# Antibody edits against a MoaD/ThiS family protein

This site on a MoaD/ThiS family protein from Thermoplasmata poses a mixed chemical problem. It combines charged side chains on a helix, aromatic and small polar groups on strands, and a tail rich in proline and glycine. An antibody covering it has to fit these different surfaces while compensating for the water it strips from their polar groups.

Target sequence: MKIKFYGKLREMFGEELEIEDEIESIEELANFLMKKDARIKNLKEHLIFSRENKQISLKEKIVKGDEISVFLPPTGG

Starting antibody Fv: VH: QVQLQESGPGLVKPSQTLSLTCSFSGFSLDLVYVEVGWIRQPSGKGLEWLAHIISIDEKGYNPSLKSRLTISKDTSKNQVSLKITSVTAADTAVYFCARLDRRDKKFDSWGQGTLVTVSS VL: DIQMTQSTSSLSASVGDRVTITCRASQSVSKELNWYQQKPGKAVKLLIYWASDLASGVPSRFSGSGSGTDYTLTISSLQQEDFATYFCQQSDKLPFTFGQGTKLEIK

Residues are numbered sequentially along each chain, without an antibody numbering scheme. All structures and outcomes here are computed rather than measured, and real binding may differ. Each mutant is made from, and compared with, the best design so far, called the template.

## Heavy K to Y at position 105, heavy F to I at position 107, light F to L at position 96

Heavy K105 hydrogen-bonds to the backbone of target L72 and lies against P73 and P74. Light F96 also rests on target P74, while heavy F107 has no consistent contact.

Predicted affinity is about unchanged, and the template stays. Heavy Y105 keeps only the contact with target P74, which light L96 just grazes. The lost contacts may be dispensable, or the edits may offset one another.

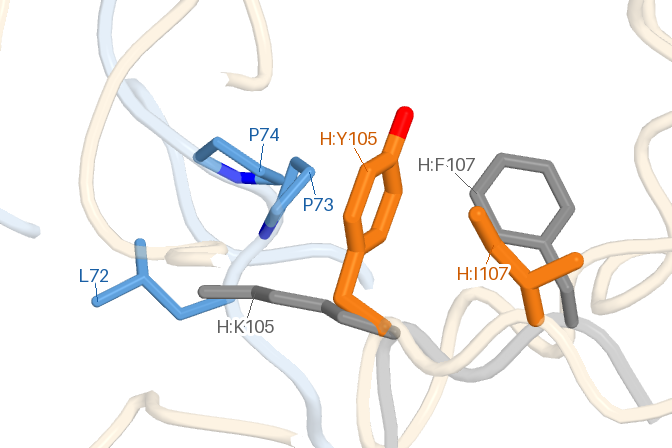
Heavy K to Y at position 105 and F to I at position 107, with old side chains gray, new ones orange, and target L72, P73 and P74 blue. In every panel, a dashed line is a polar contact in that particular model; the discussion ignores those that don't recur across predictions.

## Heavy K to F at position 105

Phenylalanine now replaces the same lysine beside target L72, P73 and P74.

This mutant is a poorer predicted binder and is dropped. It has no reliable modelled placement. Losing the hydrogen bond seems an incomplete explanation, since the tyrosine mutant loses it too. A polar tip may matter here, although tyrosine came with other edits.

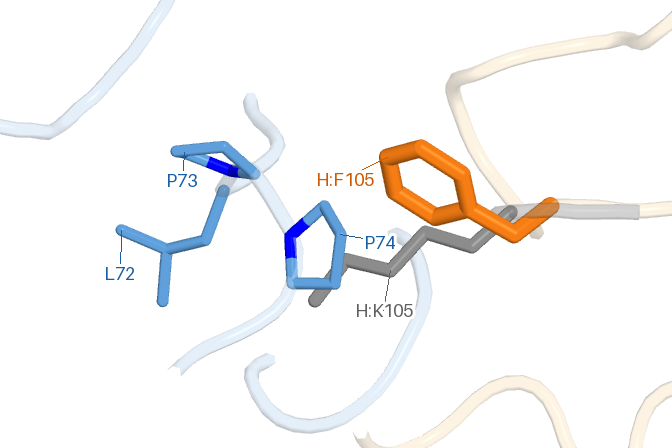
Heavy K to F at position 105, with target L72, P73 and P74.

## Heavy R to K at position 102, light D to Y at position 53, light D to K at position 92

Heavy R102 skims target I48, F71, L72 and P73. Light D53 forms a salt bridge with target R10. Light D92 forms one with target K8, and its backbone hydrogen-bonds to T75.

Predicted affinity is far lower, so the template stands. The complex is too uncertain to read, but removing acids and adding a lysine near basic target residues plausibly spoils the charge match.

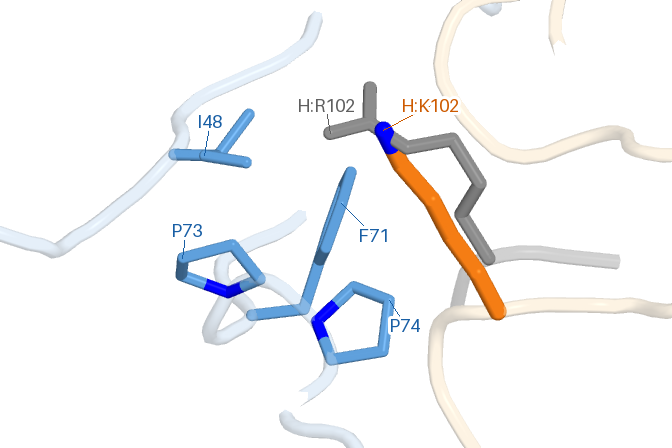
Heavy R to K at position 102, with target I48, F71, P73 and P74.

## Light E to Q at position 32, S to D at position 91 and L to F at position 94

Light E32 brushes target K8, and light S91 brushes target P74. Light L94 sits against that proline and shares a backbone hydrogen bond with target T75.

The mutant underperforms badly in silico and is discarded. No dependable pose emerges. A charge or a bulky ring beside the proline could be responsible, but these effects cannot be separated.

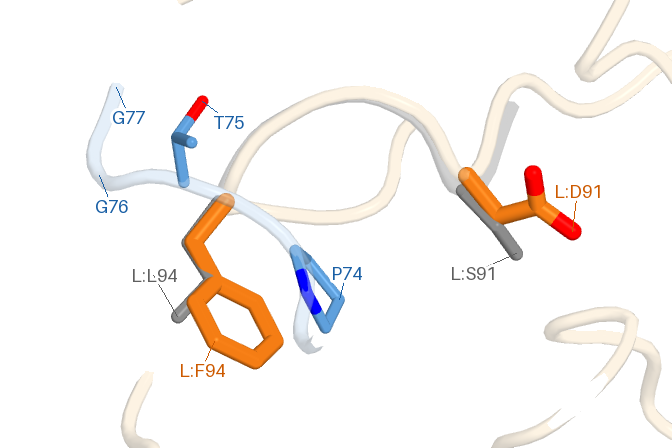
Light L to F at position 94 and S to D at position 91, with target P74 through G77.

## Heavy R to W at position 103, heavy D to N at position 104, light D to A at position 92

Heavy R103 lies against target Y6 and F71, and heavy D104 grazes target Y6 and G7. Light D92 engages target K8 and T75.

Together these edits are predicted to impair binding severely, and none is kept. With the antibody's placement uncertain, contacts offer no explanation.

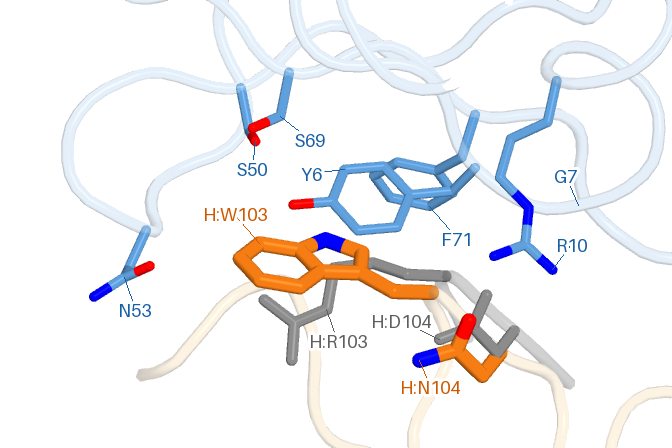
Heavy R to W at position 103 and D to N at position 104, with target residues including Y6, G7 and F71.

## Light K to S at position 93

Light K93, long and positively charged, makes only glancing contact with target T75.

Predicted affinity is higher with serine, and this mutant becomes the template. Light S93 only brushes target P74 and T75, so contacts do not explain the gain. Removing positive charge from a loop that approaches target K8 is one possible reason.

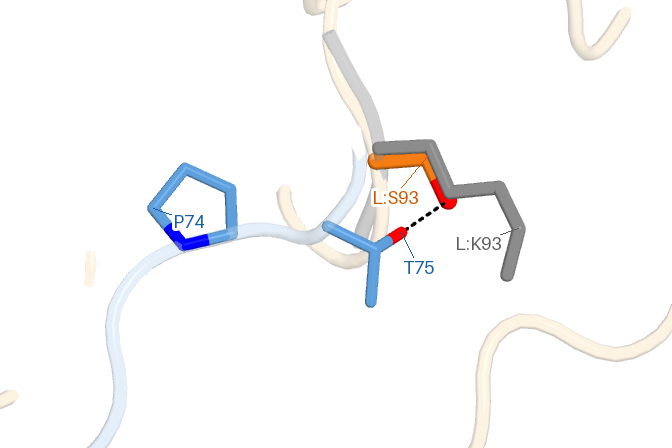
Light K to S at position 93, with target P74 and T75.

## Heavy R to I at position 103, heavy D to V at position 104, light W to S at position 50

Heavy R103 meets target Y6 and F71, while heavy D104 skims target Y6 and G7. Light W50 covers target G7, R10 and E11.

This mutant is expected to be a much weaker binder and is set aside. Its pose is unresolved. Serine cannot supply tryptophan's broad surface, though the branched heavy-chain replacements could also distort their loop.

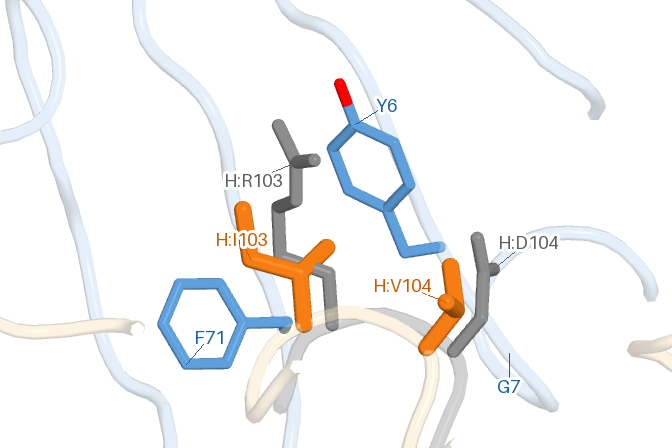
Heavy R to I at position 103 and D to V at position 104, with target Y6, G7 and F71.

## Light S to E at position 30

Light S30 has no lasting contact with the target.

The glutamate mutant outperforms the template in silico and replaces it. Light E30 forms a salt bridge with target K8, while light D92 gives up its own. The lysine thus changes partners, and the gain may reflect better geometry or more negative surroundings.

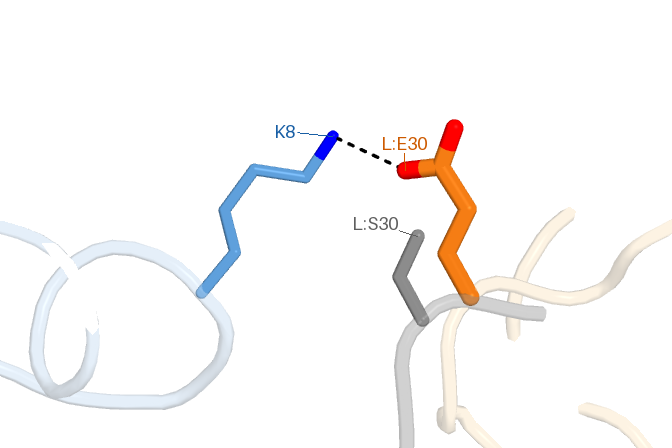
Light S to E at position 30, with target K8.

## Heavy L to D at position 100, light D to Y at position 92, light S to K at position 93

Heavy L100 makes no regular target contact. In this template, both light S93 and the backbone of light D92 hydrogen-bond to target T75.

Predicted affinity is much lower, and the template is retained. No trustworthy pose is available. Restoring lysine undoes an earlier gain, but the new heavy-chain charge or the lost light-chain acid may also contribute.

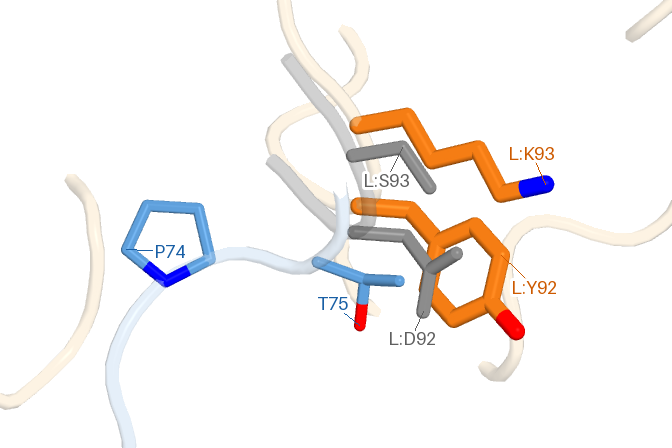
Light D to Y at position 92 and S to K at position 93, with target P74 and T75.

## Heavy L to M at position 31, Y to A at position 33 and R to Y at position 103

Heavy L31 and Y33 both rest on target N53. Heavy R103 contacts target Y6 and F71.

The combination is predicted to improve binding, and all three edits carry forward. Heavy M31 and A33 scarcely reach target N53. Heavy Y103 keeps the aromatic contacts, adds target S69 and hydrogen-bonds to S50. A ring bearing a hydroxyl seems suited to this patch of aromatics and serines, although its contribution is not isolated.

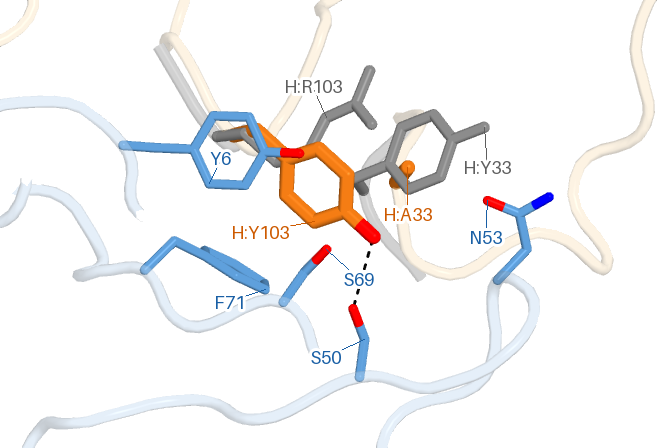
Heavy R to Y at position 103 and Y to A at position 33, with target Y6, S50, N53, S69 and F71.

## Light L to P at position 94

Light L94 now nestles against target P74, G76 and G77, and its backbone pairs with that of T75.

Proline makes a far poorer predicted binder, so leucine stays. Light P94 still meets target P74 and G77 but loses G76 and the T75 hydrogen bond. Proline has no backbone NH to donate, a likely cause. New contacts from heavy D104 to target Y6 and G7, and from heavy K105 to target P73, evidently do not compensate.

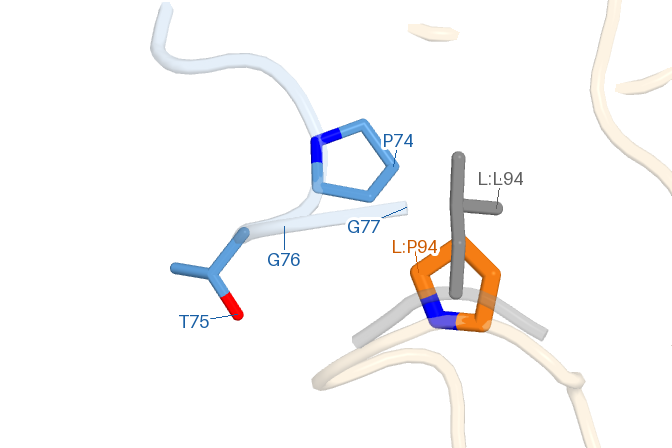
Light L to P at position 94, with target P74 through G77.

## Heavy M to D at position 31, Y to R at position 103 and K to N at position 105

Heavy M31 grazes target N53, and heavy Y103 engages target Y6, S50, S69 and F71. Heavy K105 bonds to the target L72 backbone and touches P74.

The mutant underperforms in silico and is not kept. Heavy R103 lacks the target S50 and S69 contacts, and heavy N105 holds target L72 but loses P74. These losses may outweigh the gains, which include heavy D31 resting on target N53 and a restored salt bridge between light D92 and target K8.

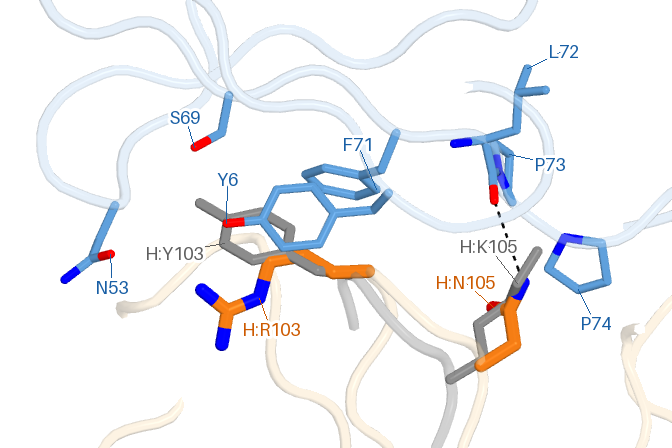
Heavy Y to R at position 103 and K to N at position 105, with target residues including Y6, F71, L72 and P74.

## Heavy G to Y at position 60

Heavy G60 has no side chain and no persistent target contact.

Predicted affinity stays about level, leaving the template in place. Heavy Y60 lies against target G77 and hydrogen-bonds to its backbone, while heavy Y103 loses target S69. These changes may cancel, or holding a flexible chain end may cost as much as it returns.

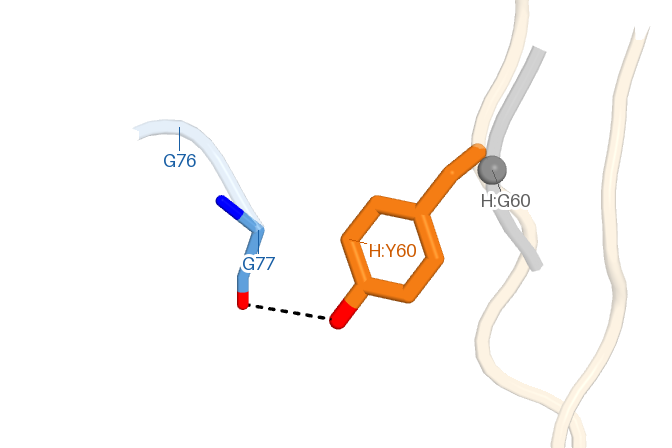
Heavy G to Y at position 60, with target G76 and G77.

## Heavy V to Q at position 32

Heavy V32 pairs backbone to backbone with target N53 and lies along N53, K54 and Q55.

The glutamine mutant is expected to be a stronger binder and becomes the template. Heavy Q32 keeps the backbone pairing and the target K54 and Q55 contacts, adding a hydrogen bond to the Q55 backbone. Target N53 also gains packing from heavy A33 and a hydrogen bond from heavy Y103. The longer, polar side chain probably helps by satisfying a backbone group that valine cannot.

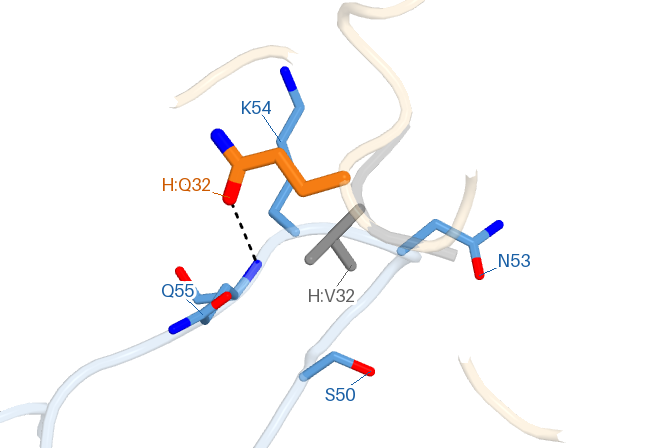
Heavy V to Q at position 32, with target S50, N53, K54 and Q55.

## Heavy Q to E at position 32

An acid of similar shape replaces the glutamine that engages target N53, K54 and Q55.

The two perform about equally in silico, and glutamine remains. Heavy E32 makes the same contacts, with no salt bridge to target K54. Reach and hydrogen bonding appear to matter more here than charge.

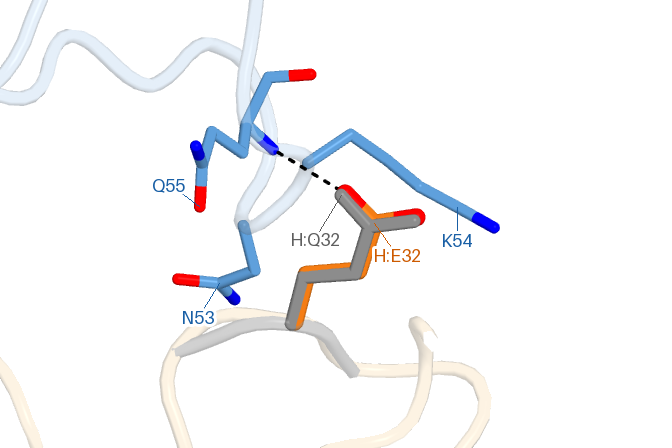
Heavy Q to E at position 32, with target N53, K54 and Q55.

## Heavy I to T at position 56, light W to N at position 50, light D to M at position 92

Heavy I56 brushes target Q55. Light W50 covers target G7, K8 and E11, and light D92 pairs with the target T75 backbone.

Predicted affinity is far lower, and the edits are dropped. The mutant cannot be placed reliably. Losing the ring and the acid may both hurt, as earlier combinations suggest.

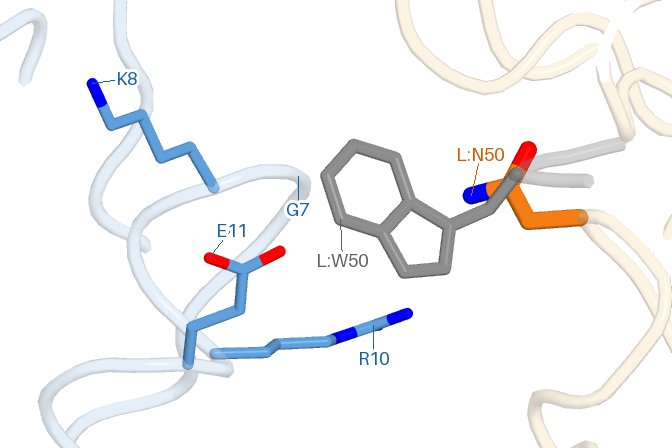
Light W to N at position 50, with target G7, K8, R10 and E11.

## Heavy Y to G at position 103, heavy D to H at position 104, light S to G at position 91

Heavy Y103 rests on target Y6, S69 and F71 and hydrogen-bonds to S50 and N53. Heavy D104 skims target Y6, and light S91 skims target P74.

This is a much poorer predicted binder, so the template holds. Heavy G103 only grazes target Y6, G7 and F71. Heavy H104 meets target Y6 and hydrogen-bonds to R10 and the G7 backbone. Losing tyrosine probably outweighs these additions, though the glycines may also loosen their loops.

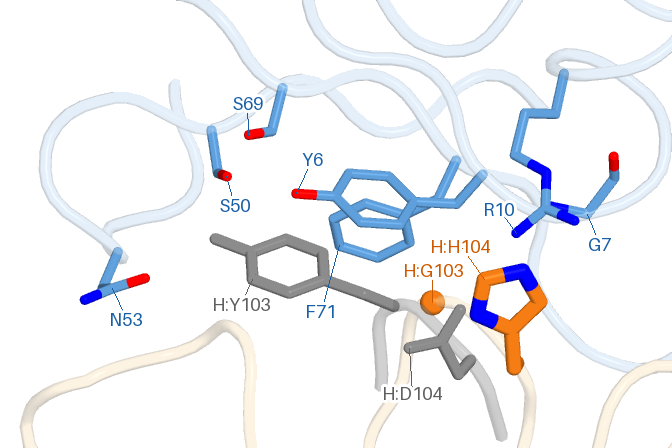
Heavy Y to G at position 103 and D to H at position 104, with target residues including Y6, G7, R10 and F71.

## The final design

The best design overall is the template with heavy Q32, which also carries heavy M31, A33 and Y103 and light E30 and S93. Its predicted affinity is far higher than the starting antibody's, and its interface is modelled with confidence.

Final sequence: VH: QVQLQESGPGLVKPSQTLSLTCSFSGFSLDMQAVEVGWIRQPSGKGLEWLAHIISIDEKGYNPSLKSRLTISKDTSKNQVSLKITSVTAADTAVYFCARLDRYDKKFDSWGQGTLVTVSS VL: DIQMTQSTSSLSASVGDRVTITCRASQSVEKELNWYQQKPGKAVKLLIYWASDLASGVPSRFSGSGSGTDYTLTISSLQQEDFATYFCQQSDSLPFTFGQGTKLEIK

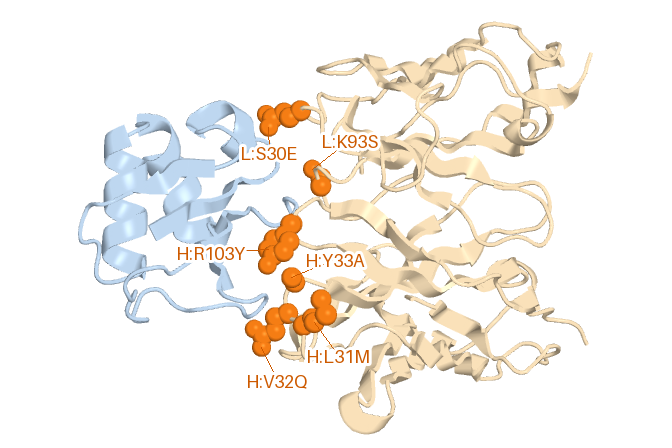
The final complex, with the target pale blue, the antibody pale orange and side chains that differ from the start as orange spheres.

## What this target wants from a binder

At the helix, the predictions favor complementary charges: light E30 against target K8, light D53 against target R10, and light K31 against target E11, with the broad ring of light W50 alongside. Of these, only E30 is tested alone.

On the strands, they favor a hydroxyl-bearing ring at heavy 103, reaching target Y6, F71 and S50, though the evidence comes from combined edits. Beside target N53 to Q55, heavy 32 does best with a long polar side chain, either Q or E.

Along the tail, they favor backbone hydrogen bonds from light D92 and L94 to target T75, serine over lysine at light 93, and nonpolar packing around target P74. They argue against proline at light 94 and phenylalanine at heavy 105. Replacing light W50 or D92 also looks risky, since every combination that does so is predicted to bind far more weakly.